# Mutational analysis of a minibinder against a RES domain protein

A lysine on one helix of the target, ringed by acidic side chains from the binder, was the most distinctive feature of the starting complex. The target was a RES domain-containing protein from an unclassified Mesorhizobium, and the binder was an 84-residue miniprotein. All structures and effects on binding described here were computed, and none was measured.

Target sequence: MHVYRIEHPNHPDEGPWQTGAVYRYDANRREDACSAYDHPGPRCSGEAGTALSHIFRQDRSARESYVFGFRSKTQLVLWFSSKAGRQAMQEAGTATLRVYEVAPEHVAKGNRQVAFKRDAARPVATLNLATFKPAGEC

Starting binder sequence: MKVTWKNGRAKAETTNEKSGKNYELQMKLDREDQVLYVMAIDMATGRAGDPELPVSAGMTNQEIAQKAADYIRTSDESEFNIYR

The predicted pose of the binder on its target:
Amino acid sequence: MHVYRIEHPNHPDEGPWQTGAVYRYDANRREDACSAYDHPGPRCSGEAGTALSHIFRQDRSARESYVFGFRSKTQLVLWFSSKAGRQAMQEAGTATLRVYEVAPEHVAKGNRQVAFKRDAARPVATLNLATFKPAGEC
Amino acid sequence: MKVTWKNGRAKAETTNEKSGKNYELQMKLDREDQVLYVMAIDMATGRAGDPELPVSAGMTNQEIAQKAADYIRTSDESEFNIYR
């Protein structure tokens, strides 16, 4: 299955919180009232009964092999709904949209996001965060 | 149907005619890319599908919301609810 992950173009282990790209998003989200930080976490009531919620109720060691992503552009857009904010992340050079192919057994599906084993995932595309069109590879 | 739009976002509810299941729709409109992003949430289980619907420049926001509600109401669930 495909999973969409916002990550540093040259350091794929670095997500948007580790690089500070979410601060660039929030500073530029203009007409979108939602901050990157306003979204519920993996243990919220909206994730009850999902595989994602299950992993984040276990011991920390059980979940440490997972990174966050989205199963679709829809999940991503509903989380990062400001196109201007996503454009700012891309233009800063600290975030891009990576598409991974990963076996479903390595994906913990949630309603608003997923977690997946990045070490078991194969990168298949790099997309622009604002347009979702192919971006140059790093 | 009458929905409130704020910052290209809206919510709606409909019942799928084929399954009888009630869905909450959470939507984000991108007029530049001519696409509506839809999360269709089964209200009994909380499980969701996430279809993308094309929109045209001539559609009003209310017509777009109605298109999404009609799609969820009339389609086979296998078309949009792939994570059940």

That lysine, target K83, formed salt bridges with binder D30, E32 and D33. Binder strands 2 and 3 lay against target K73, T74, V77, L78 and S81, while strand 4 hydrogen-bonded to loops carrying target R71, S72 and N111. Every mutation below was made in the binder, and each mutant was built from and compared with the baseline, the best design up to that point.

## Strand 4 and the neighbouring contacts

The first mutant, D50Y, replaced an aspartate that formed a salt bridge with target R71, hydrogen-bonded to S72 and met T74 through both packing and a backbone hydrogen bond. Predicted binding was weaker, and the starting design remained the baseline. The mutant could not be placed reliably on the target. A bulky, neutral tyrosine presumably could not stand in for a compact carboxylate beside an arginine.

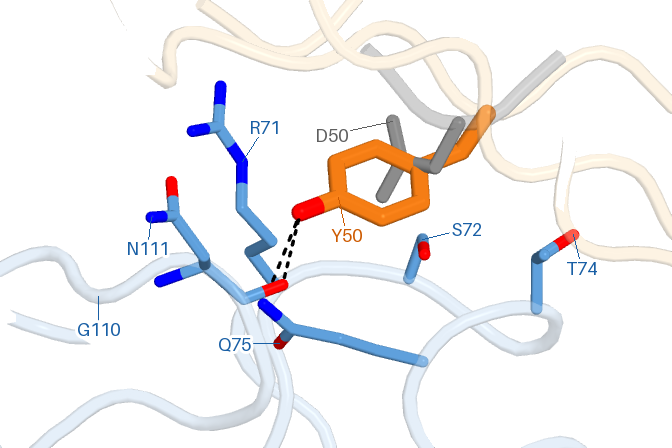
D50Y beside target R71, S72, T74 and N111, with the old side chain in gray, the new one in orange and target residues in blue. Dashes in these pictures mark polar contacts in a single prediction; some don't hold up in repeat predictions, and the text doesn't count them.

R9Q+Y37F altered an arginine on strand 1 that hydrogen-bonded to target S81 and a tyrosine on strand 3 that packed against target K73, T74 and V77. Predicted affinity was essentially unchanged, and neither mutation was kept. Q9 only grazed target L78 and S81, whereas F37 preserved the tyrosine's packing and also reached target F132. The ring at position 37 therefore seemed to matter more than its hydroxyl, although opposing effects of the two mutations could not be excluded.

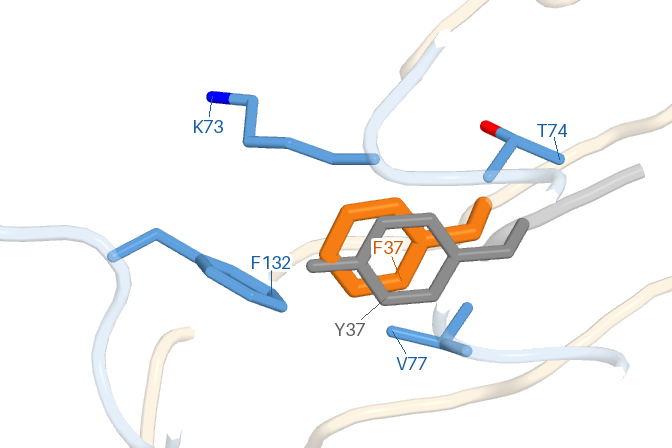
Y37F with target K73, T74, V77 and F132.

D50H put a histidine in place of the aspartate that engaged target R71, S72 and T74. It was predicted to destabilize the complex and was discarded. As with tyrosine, no dependable binding arrangement emerged. Histidine can form hydrogen bonds but lacks a negative charge, which suggested that polarity alone was insufficient here.

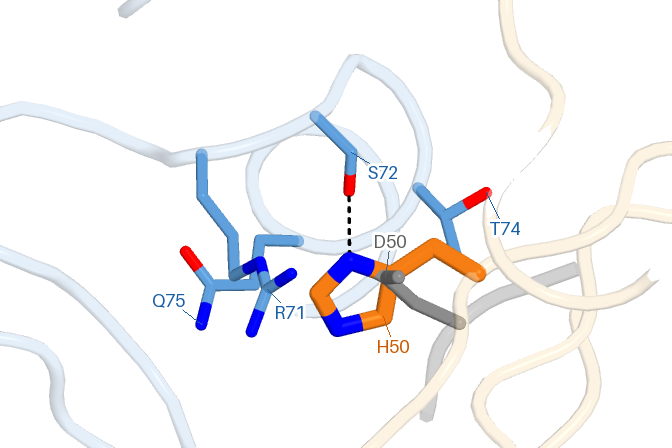
D50H with target R71, S72, T74 and Q75.

R47H+E52L changed two residues of strand 4: R47 hydrogen-bonded to the backbone of target G49, and E52 lay at the fringe of target K73 and T74. The pair made no appreciable difference to predicted binding, so the baseline stood. H47 made only glancing contact with target N111, as did L52 with target T74. The hydrogen bond to G49 appeared dispensable.

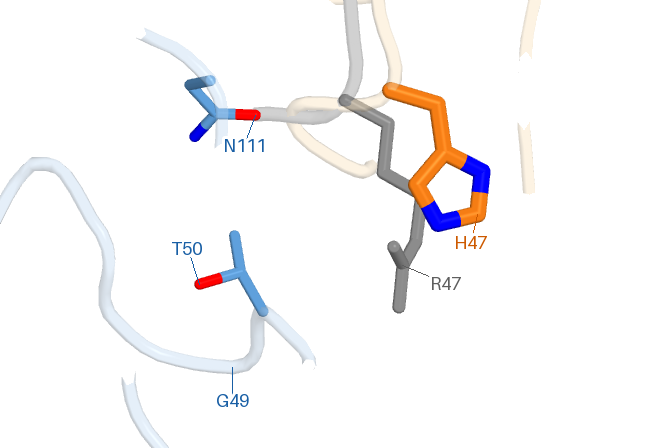
R47H with target G49, T50 and N111.

## The acidic loop and the central contacts

E32A removed one of the carboxylates paired with target K83. Predicted affinity stayed about level, and the glutamate was retained. The alanine scarcely reached the lysine, but binder D30 and D33 kept their salt bridges and probably made the lost one redundant.

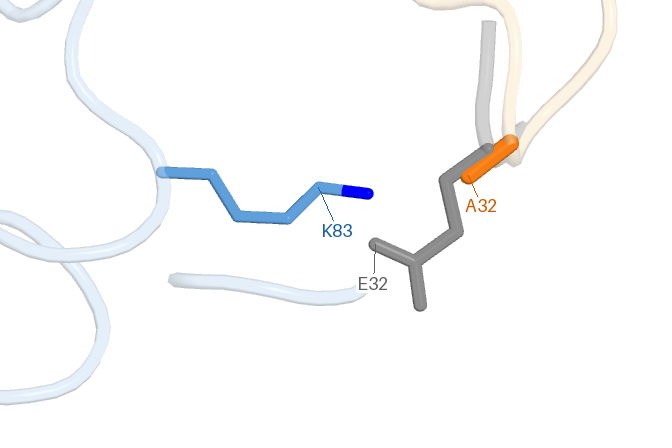
E32A with target K83.

In P51V+I82A, the strand 4 proline had only brushed target T74, and the loop isoleucine had no consistent contact with the target. This mutant was predicted to strengthen binding and became the baseline. V51 remained marginal to T74, while A82 now packed against target R71. Binder M39 lost its packing on target R112, and binder D50 its backbone hydrogen bond to T74. Valine may have suited the strand better than proline, or the smaller alanine may have let its loop approach R71, but neither mutation was tested alone.

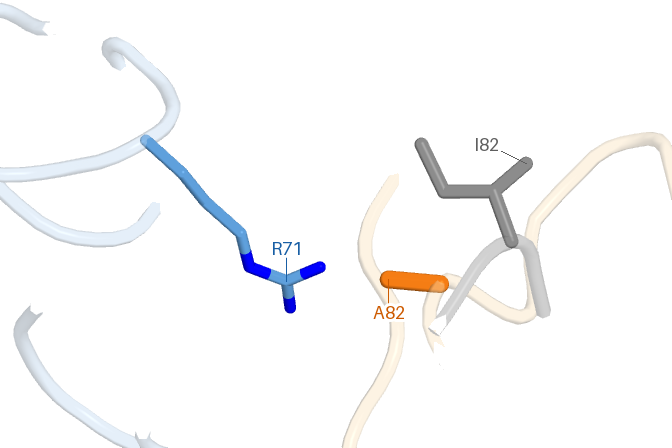
I82A with target R71.

Y37D exchanged the ring lying on target K73, T74 and V77 for a short acidic side chain. The result was a large predicted loss, and the mutant was rejected. Its position on the target was uncertain. Since phenylalanine had been accommodated, the likely cause was the loss of aromatic packing, perhaps compounded by placing a charge against V77. The nearby lysine evidently did not make this a suitable site for an acid.

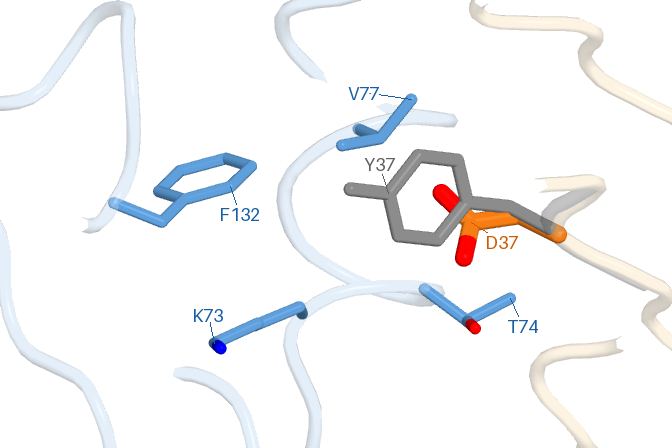
Y37D, superposed on the baseline complex, with target K73, T74, V77 and F132.

D50A trimmed to a methyl group the side chain that paired with target R71, hydrogen-bonded to S72 and packed on T74. Predicted affinity decreased sharply, and D50 stayed. Once again the complex could not be modelled with confidence. Alanine adds no bulk, so crowding could not account for all three substitutions at this position. Their common feature, and the probable cause, was the missing carboxylate.

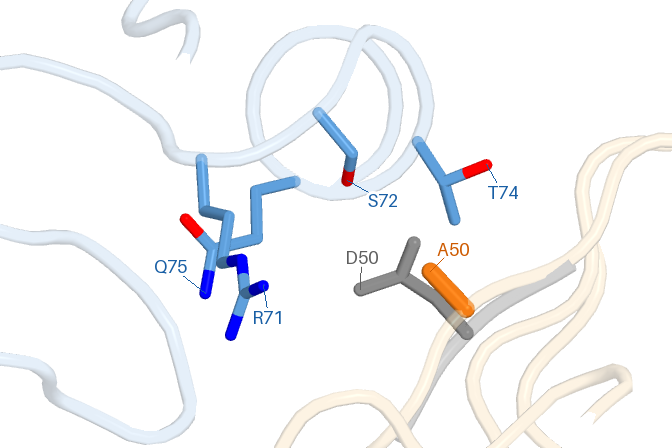
D50A with target R71, S72, T74 and Q75.

R47E reversed the charge of the residue that hydrogen-bonded to the backbone of target G49. The mutation was predicted to stabilize the complex and was carried forward. E47 had only a slight contact with target N111 and formed no salt bridge, so direct contacts did not explain the gain. Longer-range attraction to a site containing target R71, K109 and R112 was plausible. That would also fit the earlier mutant in which histidine, which brings no negative charge, had shown no benefit.

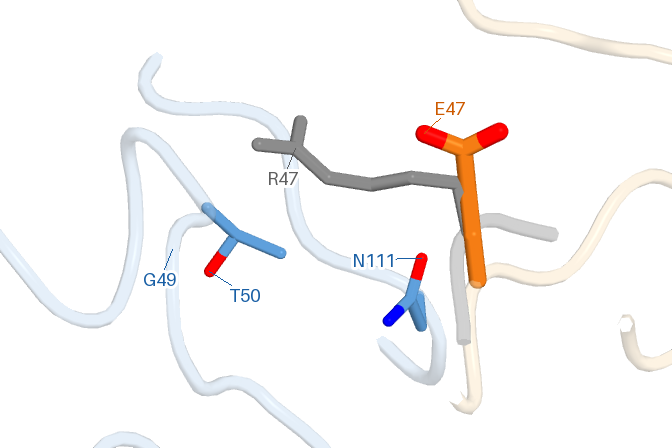
R47E with target G49, T50 and N111.

E32W introduced tryptophan at a loop position that formed a salt bridge with target K83. Predicted binding was much weaker, and the baseline was unchanged. W32 hardly contacted the lysine and found no other partner. Alanine had given up the same salt bridge without penalty, so the large ring was the more likely problem, although the contacts did not reveal how.

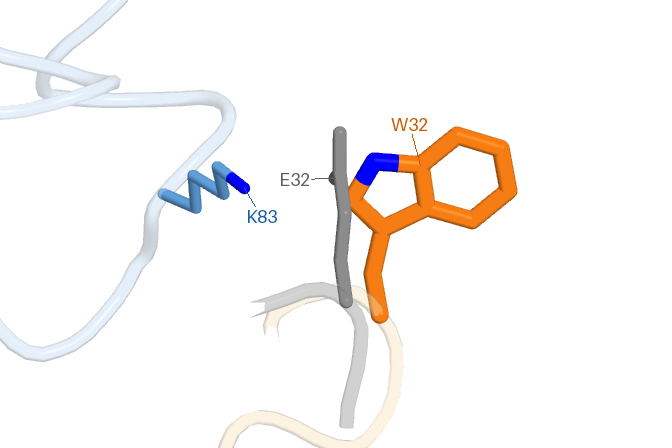
E32W with target K83.

## The helix-facing strands and flanking loops

M39F+Y83W enlarged two side chains. The methionine on strand 3 packed against target L78 and R112, and the tyrosine near the binder's C terminus was by then only lightly touching target K109. The combination was predicted to destabilize the complex severely and was not adopted. F39 packed on target T74 and L78, W83 spread across target M1, R71, V107, K109 and V114, and binder E52 gained a salt bridge with target K73. More extensive contact thus did not ensure stronger predicted binding. Either ring might have disturbed the fit, and their effects could not be separated.

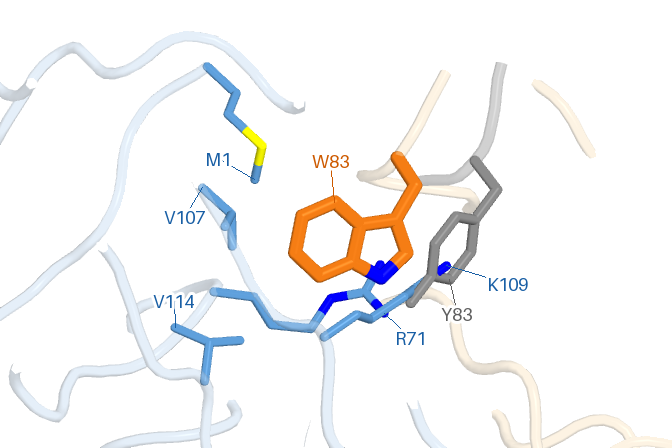
Y83W with target M1, R71, V107, K109 and V114, the baseline binder being superposed on the mutant complex.

M27H+D33L replaced a strand 2 methionine at the edge of target L78 and an aspartate paired with target K83. Neither a gain nor a loss was predicted, and both original residues were kept. H27 stayed peripheral to L78, L33 packed on target T131, and binder D30 added packing against K83. The new packing may have offset the lost salt bridge, or the remaining acids may simply have sufficed.

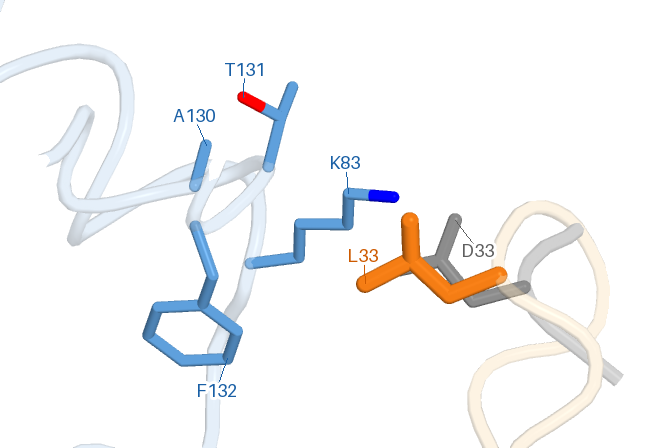
D33L with target K83, A130, T131 and F132.

R9L substituted leucine for the arginine that hydrogen-bonded to target S81 and, in this baseline, also packed against it. Predicted affinity increased, making this mutant the new baseline. L9 kept the packing without the hydrogen bond, and binder M39 gained contact with target Q75. Glutamine, in the earlier double mutant, had also removed the charge but had made little contact and brought no gain. Nonpolar packing against S81 was therefore a likelier explanation than charge removal alone.

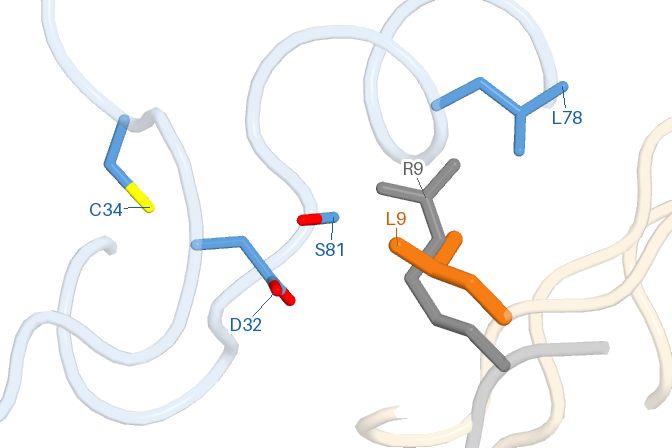
R9L with target D32, C34, L78 and S81.

N7P+M39F combined mutations of a loop asparagine, now only skimming target E31 and D32, and of the methionine resting on target Q75 and L78. A large decrease in affinity was predicted, and the pair was dropped. P7 made no persistent contact, while F39 packed on target T74, L78 and N111. Binder L9 lost its packing on target S81, Y37 its packing on target K73, and A48 its backbone hydrogen bond to target N111. A rigid ring at position 39 may have pushed the surfaces out of register. M39F was common to two mutants with large predicted losses, but it was never isolated, and the proline could also have contributed.

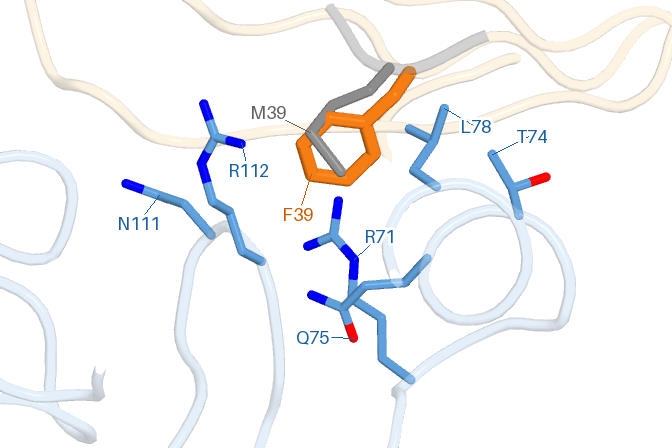
M39F with target R71, T74, Q75, L78, N111 and R112.

## The binder helix and small contacts on the sheet

N61L changed a residue in the binder's helix that had no stable contact with the target. Predicted binding was about the same, and the mutation was not retained. Binder K28 lost its packing on target S81, but the leucine itself remained away from the interface, which probably explained the lack of effect.

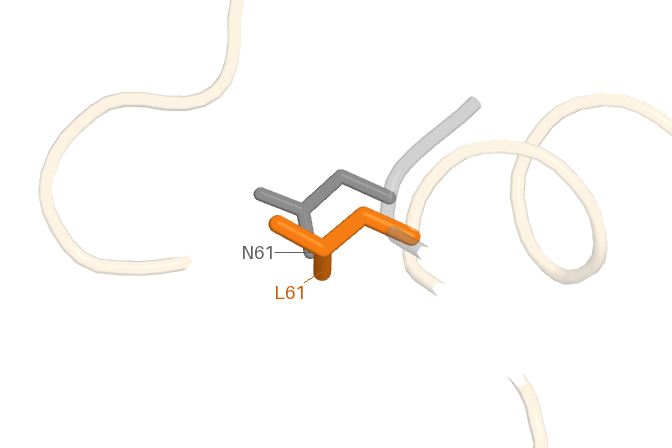
N61L, with no target residue near enough to be drawn.

M27I placed a β-branched side chain where methionine had made marginal contact with target L78. It was predicted to weaken binding, so M27 was kept. The isoleucine touched L78 just as lightly, leaving the loss unexplained by contacts. Because histidine had been tolerated alongside D33L, branching close to the backbone may have been unfavourable for local packing.

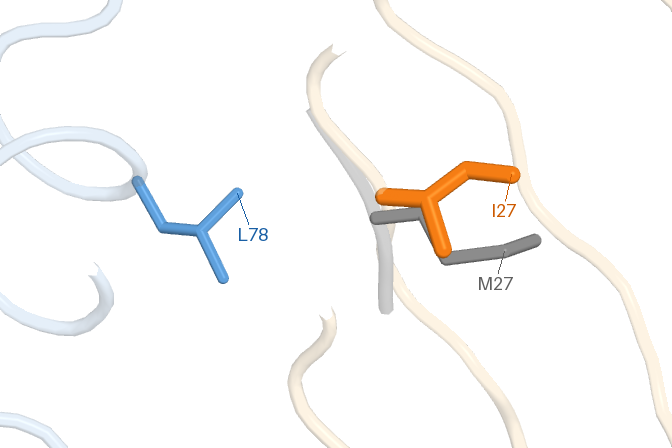
M27I with target L78.

A48G removed the methyl group from a strand 4 residue that packed on target N111 and made backbone hydrogen bonds to target R71 and N111. The outcome was a predicted loss, and the baseline stood. G48 kept the bond to R71 but lost both interactions with N111. The methyl group probably supplied packing and also limited backbone flexibility, holding the strand in position for hydrogen bonding.

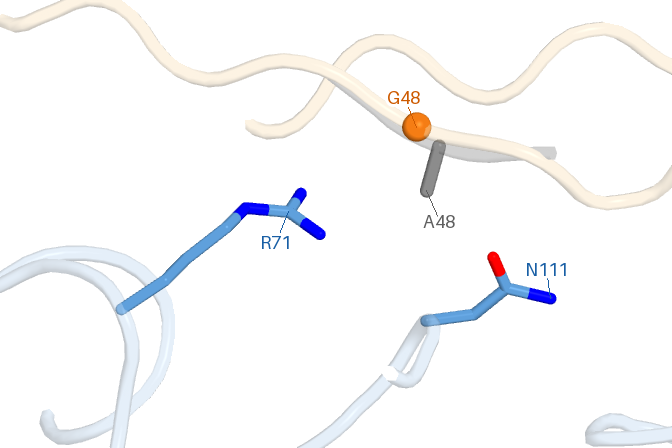
A48G with target R71 and N111.

## What the predictions favor at this site

The best design carried R9L+R47E+P51V+I82A. Its predicted binding was much stronger than that of the starting design, and its interface was modelled with confidence.

Final binder sequence: MKVTWKNGLAKAETTNEKSGKNYELQMKLDREDQVLYVMAIDMATGEAGDVELPVSAGMTNQEIAQKAADYIRTSDESEFNAYR

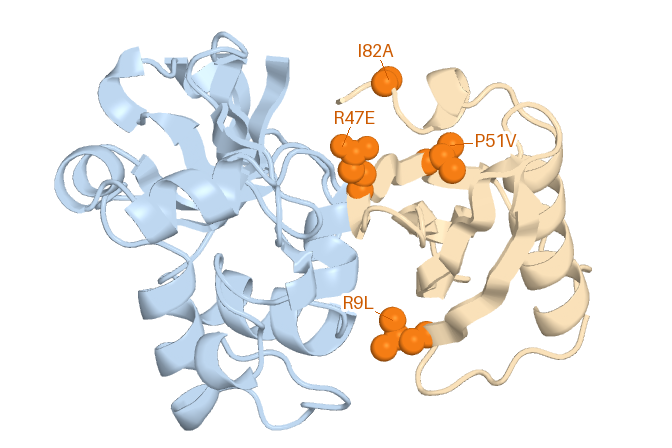
The final complex, with the target in pale blue, the binder in pale orange and the side chains that differ from the start as orange spheres.

The predictions favored a binder anchored by aspartate at position 50, facing target R71 and S72, and an aromatic ring at position 37, lying on target K73, T74 and V77. Alanine was preferred to glycine at position 48, where the backbone joined that of binder G46 in hydrogen-bonding to target N111. Around this core they favored leucine at position 9 against target S81, glutamate at position 47, and V51 together with A82. Acidic residues accompanied target K83 throughout, although E32 or D33 could be replaced while the others remained.

The changes to avoid were loss of the carboxylate at position 50, aspartate at 37, tryptophan at 32, isoleucine at 27 and glycine at 48. On the more limited evidence of double mutants, the flexible methionine at position 39 was also a safer partner for target Q75 and L78 than phenylalanine.